Substitutions in a nanobody designed against a Myxococcia SCP2 domain protein

The target was an SCP2 domain-containing protein from Myxococcia, and the sequence used may represent a single domain of it. The site lay mostly on helices in the C-terminal part of the chain and mixed nonpolar side chains with charged and polar ones.

Target sequence: MADSVDSIEGALDWLPKRFHSVAAADVSAVYLVELAGPGGGAFWLRIDDGRLSVGEGRTPAPDVVLRAAAPDFYGFLAGRENPDLLYMEERIVVEGSLSLALKLRVIFSASASS

Starting nanobody (VHH): QVQLQESGGGVVGPGGSLRLACAFSGRNIIIYFAAWFRQTPGEERDFVAAIYWDDGETSYGDFVEGRFTITRDNAKNTVNLQMNFLKPEDTADYYCAALIIGEGEPWAAYWGQGTQVTVSS

Predicted starting complex, target first:
Amino acid sequence: MADSVDSIEGALDWLPKRFHSVAAADVSAVYLVELAGPGGGAFWLRIDDGRLSVGEGRTPAPDVVLRAAAPDFYGFLAGRENPDLLYMEERIVVEGSLSLALKLRVIFSASASS
Amino acid sequence: QVQLQESGGGVVGPGGSLRLACAFSGRNIIIYFAAWFRQTPGEERDFVAAIYWDDGETSYGDFVEGRFTITRDNAKNTVNLQMNFLKPEDTADYYCAALIIGEGEPWAAYWGQGTQVTVSS
Repeated sequence: MADSVDSIEGALDWLPKRFHSVAAADVSAVYLVELAGPGGGAFWLRIDDGRLSVGEGRTPAPDVVLRAAAPDFYGFLAGRENPDLLYMEERIVVEGSLSLALKLRVIFSASASS
Repeated sequence: QVQLQESGGGVVGPGGSLRLACAFSGRNIIIYFAAWFRQTPGEERDFVAAIYWDDGETSYGDFVEGRFTITRDNAKNTVNLQMNFLKPEDTADYYCAALIIGEGEPWAAYWGQGTQVTVSS
């Protein structure tokens, strides 16, 4: 069921299905996501030339690191949480390029079909 | 230097109204997103309202229940919070916040110093 994410395994299954390649066309970056608490762990995203790769675990030399409690991040993926607000509330901590982090909202948004 | 200056706080009776304002200053700023938060002693900050600067899209915390309205004024670089039907539970320090980008990167979050709203009989 793609409308509920509560684990790393679920997130890795969900992200490729919701990836909007046109919104990602100008992105070339590696993201490391570190999630605390139950359902947490680490995973990475690579976006390059409108294409997405994902994997479990850490990766060396990411362009941006996102840290959050797992429920908050999964809330963002499910559309229950606004990531801009999560950042303002310090519920997502960003190391590296904030511009790249902010693009994730558009890249995985359901608001546009392509 | 980006600066956020809040005004409009004060004391009001239950059912009353207040209008908070936040002015943004600085050279060559681009406001992406502005918001109001509130905090009571001993608690985490609560989200009140937010507005995207470009298209004016808004969102509100659940406790607002249609009583507050956030607006922006692009000409004055201000964001306002109209608060109606105030309850004692709305007593808090209210903070203006924004995500702002300068001509170069990176984006940054900026916060005001807060303005106190007290609702008491």

All structures and binding outcomes described here were predicted computationally rather than measured. Residues are numbered sequentially along each chain, not by an antibody numbering scheme, and every substitution was in the nanobody. Each trial was built on and compared with the current lead, initially the starting design.

In that design, the nanobody's Tyr32, Phe33 and Tyr52 gathered around target Asp84. Its CDR3 lay across target Tyr87, Met88, Leu98, Ser99 and Leu102, while framework residues Phe37, Phe47 and Trp111 met target Glu89, Leu85 and Met88, respectively.

Trial 1 combined Tyr32→His in CDR1 with Leu99→Ile and Pro106→Asp in CDR3. Tyr32 had hydrogen-bonded to target Asp84, Leu99 had rested against target Tyr87 and Met88, and Pro106 had made no stable contact. Predicted affinity rose, and the variant became the current lead. His32 hydrogen-bonded to both Asp84 and Arg105 of the target, Ile99 met target Asp84, Met88 and Leu102, and Asp106 grazed target Ser97 and Ser99. Histidine can donate and accept hydrogen bonds, which may suit a place between opposite charges, but the three contributions could not be separated.

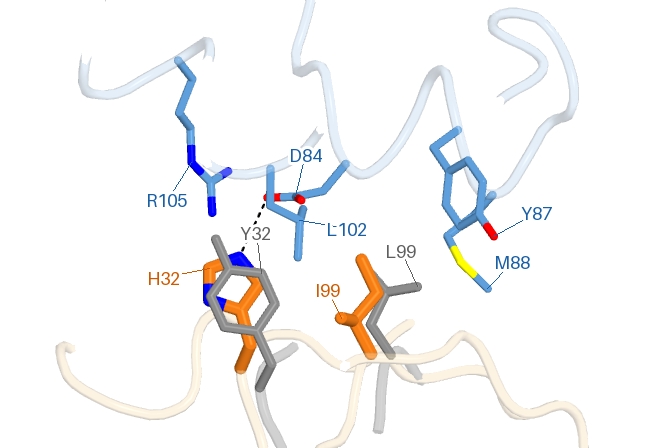
Leu99→Ile and Tyr32→His, with old side chains in gray, new ones in orange, and target residues, including Asp84, Met88, Leu102 and Arg105, in blue. Dashes in these pictures mark polar contacts in a single prediction; the text goes by what most predictions agree on, which may be fewer bonds.

Trial 2 made Phe33→Asn and Ile99→Pro. Phe33, in CDR1, had lain against target Asp84 and Leu85, and Ile99 against target Asp84, Met88 and Leu102. The result was a large predicted loss, and the lead was kept. The complex could not be modelled reliably. Both substitutions removed nonpolar surface, and proline may also have distorted CDR3.

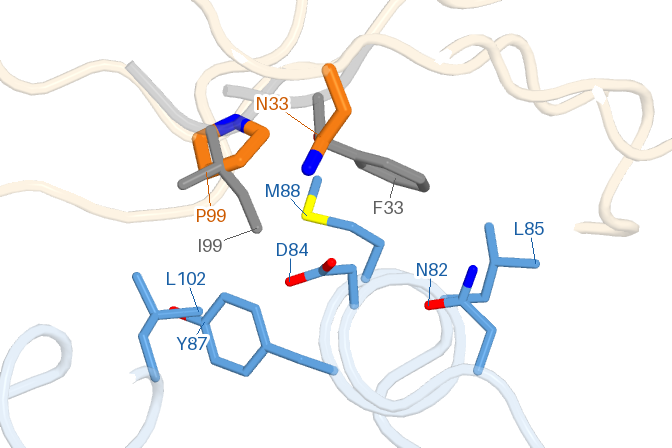
Ile99→Pro and Phe33→Asn laid onto the earlier design's pose, near target Asp84, Leu85, Met88 and Leu102.

Trial 3 paired Phe33→His, beside target Asp84 and Leu85, with Asp106→Gln, which replaced a residue only just reaching target Ser97 and Ser99. Predicted affinity was essentially unchanged, so the lead stood. His33 contacted target Asp84 and Met88, and Gln106 had no lasting partner. The nanobody's Glu57 gained a salt bridge to target Arg105 while its His32 lost the hydrogen bond to target Asp84, so gains and losses may have cancelled.

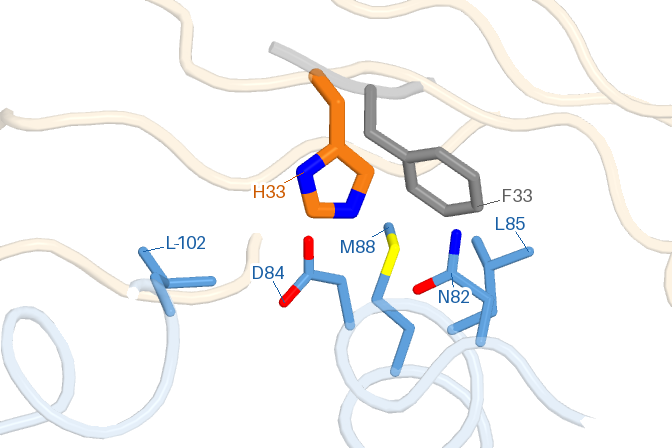
Phe33→His with target Asp84, Leu85 and Met88.

In trial 4, Phe33→Ser and Ile99→Met replaced two residues that had together covered target Asp84, Leu85, Met88 and Leu102. There was no clear predicted change, and neither was retained. Ser33 hydrogen-bonded to target Asp84, but the nanobody's Tyr52 lost its own bond to that residue. Met99 kept the isoleucine's contacts and added target Tyr87 and Leu98. A flexible nonpolar chain evidently fitted here, and its reach may have offset the lost ring.

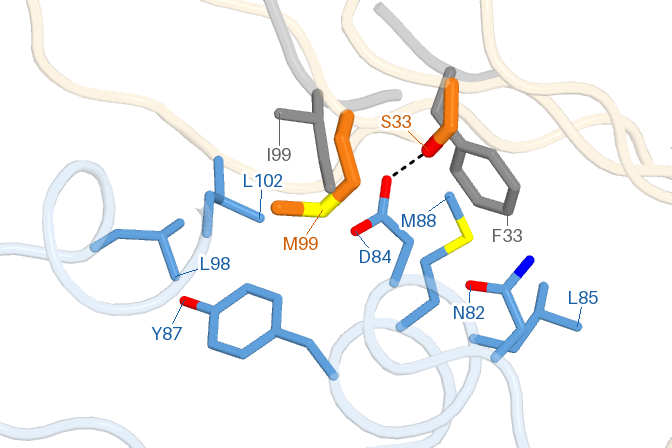
Ile99→Met and Phe33→Ser with target Asp84, Tyr87, Met88, Leu98 and Leu102.

Trial 5 combined Ile99→Pro, at the contact with target Asp84, Met88 and Leu102, and Asp106→Pro, at the marginal contact with target Ser97 and Ser99. The pair was predicted to diminish binding and was dropped. No dependable binding geometry emerged. Pro106 had been tolerated in the starting design, and Pro99 was shared with trial 2, making Pro99 the likelier cause.

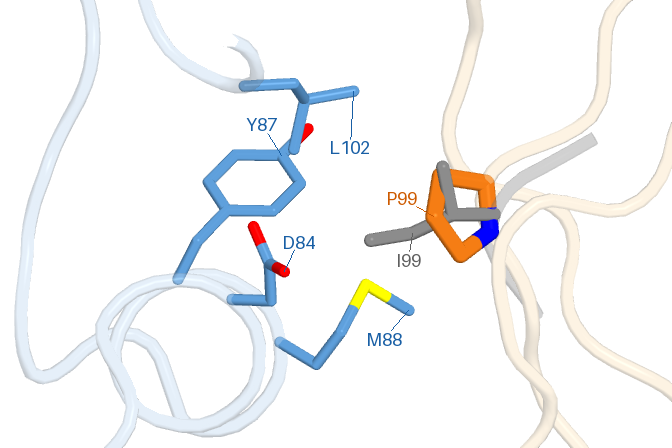
Ile99→Pro with target Asp84, Tyr87, Met88 and Leu102.

Trial 6 introduced Ile99→Tyr and Ala108→Met in CDR3. Ile99 had sat against target Asp84, Met88 and Leu102, and Ala108 had only brushed target Leu98. Predicted affinity fell sharply, leaving the lead in place. The nanobody's placement was uncertain, though two larger side chains may have crowded the loop against the helices.

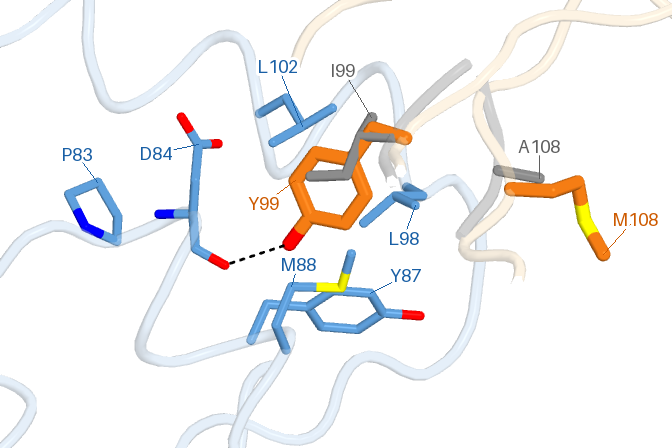
Ile99→Tyr and Ala108→Met with target Tyr87, Met88, Leu98 and Leu102.

Trial 7 tested Ala97→Trp and Ala109→Phe at the two ends of CDR3. Ala97 had made slight contact with target Met88, and Ala109 had rested on target Tyr87 and Met88. Predicted affinity was far lower, and the variant was discarded. Without a credible model of the complex, the explanation remained tentative: the alanines may have left room for target Met88 that the rings took away.

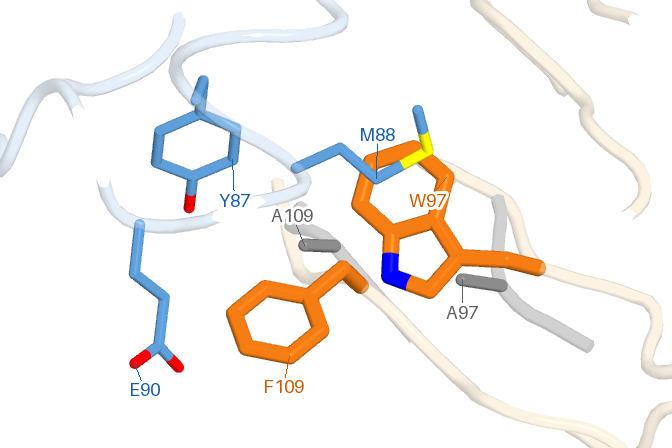
Ala109→Phe and Ala97→Trp with target Tyr87, Met88 and Glu90.

Trial 8 made Phe33→Arg, over target Asp84 and Leu85, and Ser59→Ala, at a CDR2 position that skimmed target Leu85. A large predicted loss followed, and the lead was unchanged. No binding mode could be assigned with confidence. Although arginine could in principle pair with target Asp84, a long charged chain may have been hard to bury beside target Leu85 and Met88.

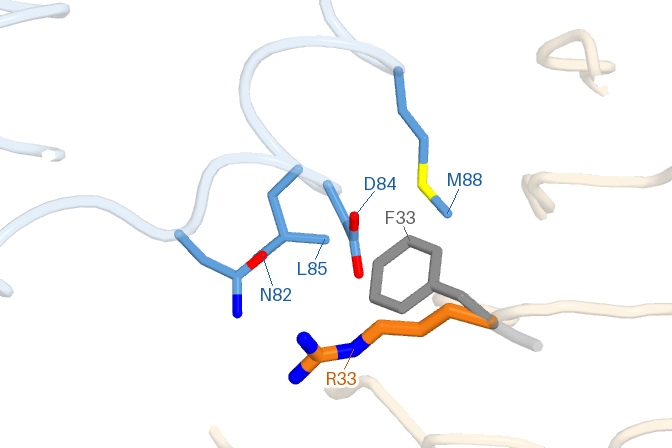
Phe33→Arg with target Asn82, Asp84, Leu85 and Met88.

Trial 9 combined Trp107→Met and Ala109→Trp in CDR3. Trp107 had lain against target Ser99 and Leu102, and Ala109 against target Tyr87 and Met88. These were predicted to diminish binding greatly and were not kept. The model gave no trustworthy contacts. As in trial 7, a large ring at position 109 may not have fitted, and losing the ring at 107 could have added to the cost.

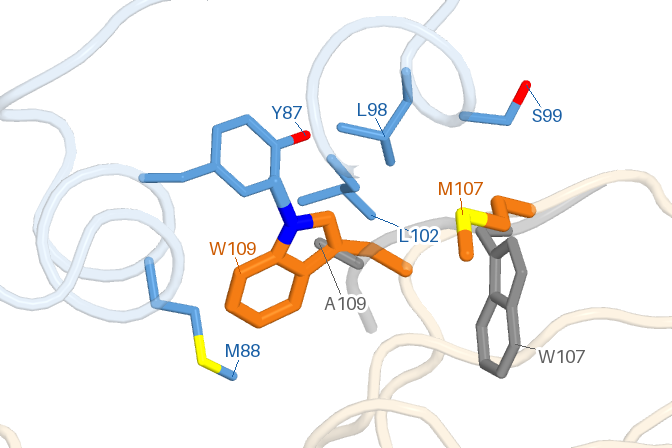
Trp107→Met and Ala109→Trp with target Tyr87, Met88, Ser99 and Leu102.

Trial 10 paired Phe33→Leu with Tyr52→Trp in CDR2. Phe33 had contacted target Asp84 and Leu85, and Tyr52 had hydrogen-bonded to target Asn82, Asp84 and Arg105. The pair gave a predicted gain and became the current lead. Leu33 lay against target Asp84, while Trp52 kept a hydrogen bond to it and rested on target Asn82 and Leu85. The smaller leucine may have made room for the larger ring, but the contacts did not clearly explain the gain.

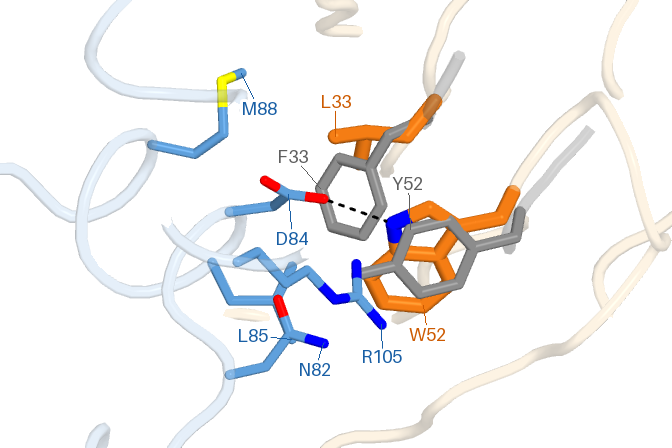
Tyr52→Trp and Phe33→Leu with target Asn82, Asp84, Leu85 and Arg105.

In trial 11, Ala98→Leu and Ala108→Pro altered two CDR3 alanines that had lightly touched target Met88 and Leu98, respectively. Predicted affinity fell steeply, and the lead was retained. The complex was too uncertain to interpret. Since the alanines made so little contact, they may have mattered mainly for the shape of the loop.

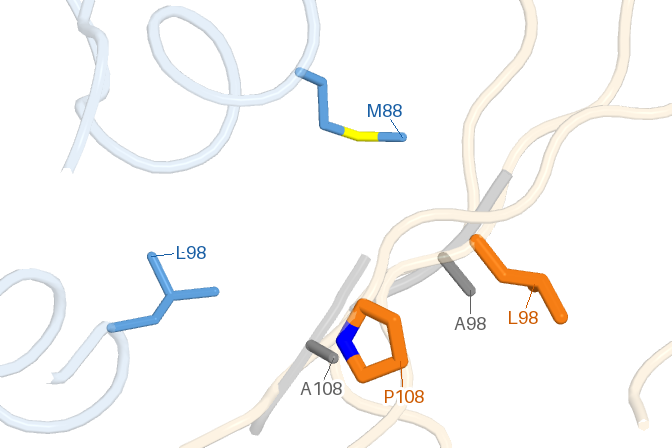
The nanobody's Ala98→Leu and Ala108→Pro with target Met88 and Leu98.

Trial 12 made Trp52→Phe and Asp106→Tyr. Trp52 had contacted target Asn82 and Leu85 and hydrogen-bonded to target Asp84, and in this lead Asp106 had hydrogen-bonded to target Ser99. Predicted affinity was much lower, so both were dropped. Phe52 touched only target Asn82, Tyr106 just grazed target Ser99, and the nanobody's Trp107 lost contact with target Leu98. Phenylalanine has no side-chain hydrogen-bond donor, and the loss of both polar links probably contributed.

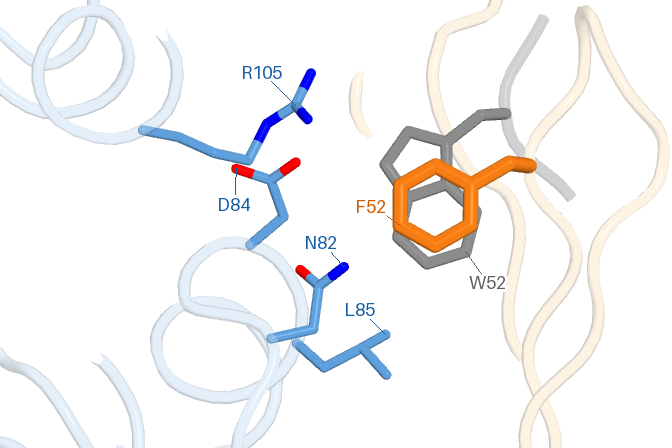
Trp52→Phe with target Asn82, Asp84, Leu85 and Arg105.

Trial 13 tested Ser59→Gly, at the edge of target Leu85, with Ile99→Phe, where isoleucine now met target Tyr87, Met88 and Leu102. The outcome was a large predicted loss, and the lead stayed. Gly59 made no persistent contact. Phe99 touched target Asp84, Tyr87 and Met88 but not Leu102, and the nanobody's Trp111 lost its contact with target Met88. Together with trial 6, this suggested that a rigid ring fitted poorly at position 99, although the glycine may also have loosened CDR2.

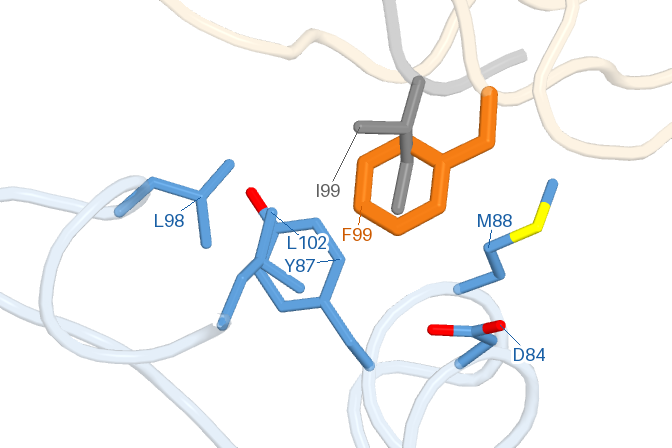
Ile99→Phe with target Asp84, Tyr87, Met88 and Leu102.

Trial 14 exchanged isomers through Leu33→Ile and Ile99→Leu. Leu33 had touched target Asp84, and Ile99 target Tyr87, Met88 and Leu102. Predicted affinity fell, and the exchange was not kept. Ile33 still met target Asp84, but Leu99, as in the starting design, missed target Leu102. The nanobody also lost Trp52's contact with target Leu85 and Asp106's hydrogen bond to target Ser99. Because size was conserved, the position of the side-chain branches probably mattered.

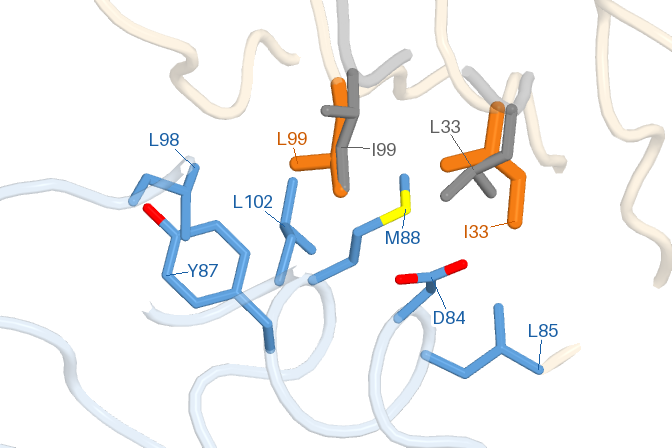
Ile99→Leu and Leu33→Ile with target Asp84, Tyr87, Met88 and Leu102.

Trial 15 combined Trp107→Phe and Ala109→Val. Trp107 had covered target Leu98, Ser99 and Leu102, and Ala109 target Tyr87 and Met88. The pair was predicted to boost binding and became the current lead. Phe107 kept all of the tryptophan's partners, and Val109 lay against target Met88. The nanobody's Leu33 gained contact with target Met88 and its Trp52 with target Arg105, while its Trp111 lost target Met88. A smaller ring and a modestly larger nonpolar neighbor may have seated the loop more snugly.

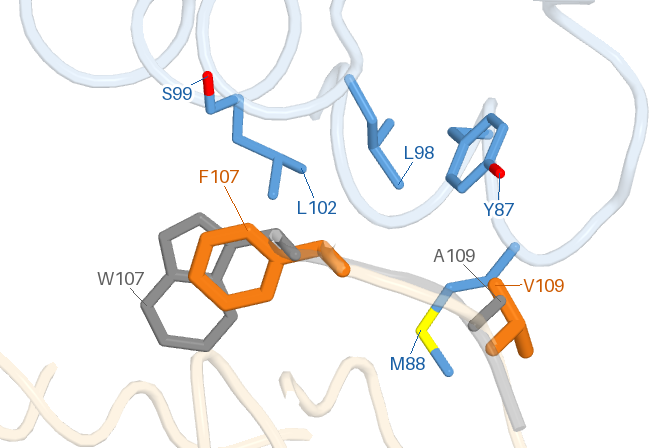
Trp107→Phe and Ala109→Val with target Met88, Leu98, Ser99 and Leu102.

Trial 16 made Trp52→Tyr and Glu57→Asp in CDR2. Trp52 had contacted target Asn82, Leu85 and Arg105 and hydrogen-bonded to target Asp84, and Glu57 had formed a salt bridge with target Arg105. Predicted affinity was higher, and this variant became the current lead. Tyr52 hydrogen-bonded to target Asn82, Asp84 and Arg105, the shorter Asp57 made no stable contact, and the nanobody's Leu33 reached target Leu85. The hydroxyl's polar network may have outweighed the salt bridge. This also suggested that the gain in trial 10 had owed more to Leu33 than to Trp52.

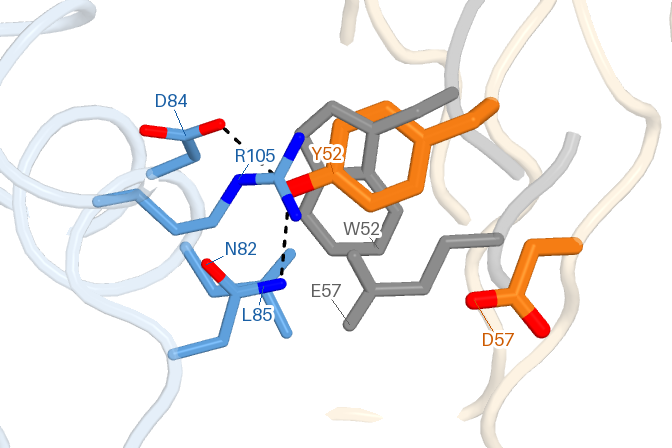
Trp52→Tyr and Glu57→Asp with target Asn82, Asp84, Leu85 and Arg105.

In trial 17, Ala97→Ile and Val109→Ser replaced two residues that had both rested on target Met88. Predicted affinity dropped markedly, and the lead was kept. Ile97 still touched target Met88, but Ser109 met target Tyr87 instead, and the nanobody's Leu33 lost target Leu85. Added bulk at 97, lost nonpolar cover at 109, or both may have disturbed the fit around the methionine.

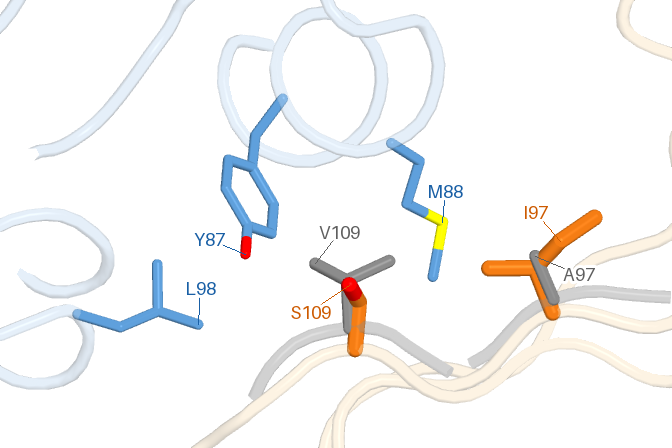
Val109→Ser and Ala97→Ile with target Tyr87, Met88 and Leu98.

Trial 18 paired Ser59→Asn, at the fringe of target Leu85, with Val109→Pro, against target Met88. It produced a large predicted loss and was not carried forward. Asn59 only brushed target Asn82, and Pro109 contacted target Tyr87 in place of Met88. The nanobody's Leu33 and Ala35 also lost contact with that methionine, suggesting that the enclosure around it had opened.

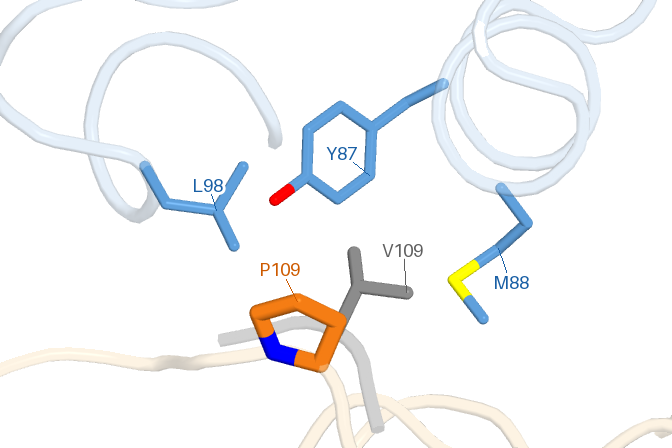
Val109→Pro with target Tyr87, Met88 and Leu98.

The best design overall was that of trial 16, with far higher predicted affinity than the start and a confidently modelled interface. It carried Tyr32→His, Phe33→Leu, Glu57→Asp, Leu99→Ile, Pro106→Asp, Trp107→Phe and Ala109→Val, with position 52 back at tyrosine.

Final nanobody: QVQLQESGGGVVGPGGSLRLACAFSGRNIIIHLAAWFRQTPGEERDFVAAIYWDDGDTSYGDFVEGRFTITRDNAKNTVNLQMNFLKPEDTADYYCAAIIIGEGEDFAVYWGQGTQVTVSS

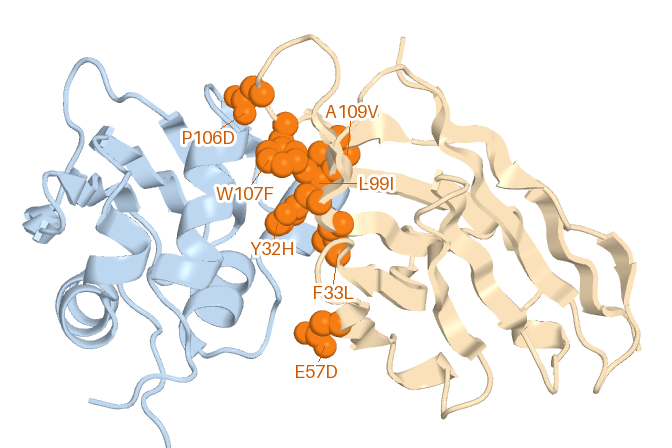
The whole final complex, with the target in pale blue, the nanobody in pale orange, and side chains that differ from the start as orange spheres.

Because substitutions were made in groups, the preferences at single positions remained inferences. The predictions favored enclosing target Met88 with small to medium nonpolar side chains, namely the nanobody's Leu33, Ala35, Ala97, Ile99 and Val109, backed by framework Phe37 and Trp111. Target Leu85 was covered by Leu33 and Phe47, although position 33 also tolerated histidine or serine. At target Asn82, Asp84 and Arg105, the predictions favored hydrogen-bonding rings, Tyr52 for all three and His32 for Asp84, and a salt bridge to the arginine appeared dispensable. Target Leu98 and Leu102 suited an aromatic ring at 107, with Ile99 also reaching Leu102, while Asp106 hydrogen-bonded to target Ser97 and Ser99 and the adjoining backbone.

On the nanobody, the predictions argued against aromatic rings or proline at 99 and 109, serine at 109, larger replacements for the alanines at 97, 98 and 108, arginine at 33, and a ring unable to hydrogen-bond at 52.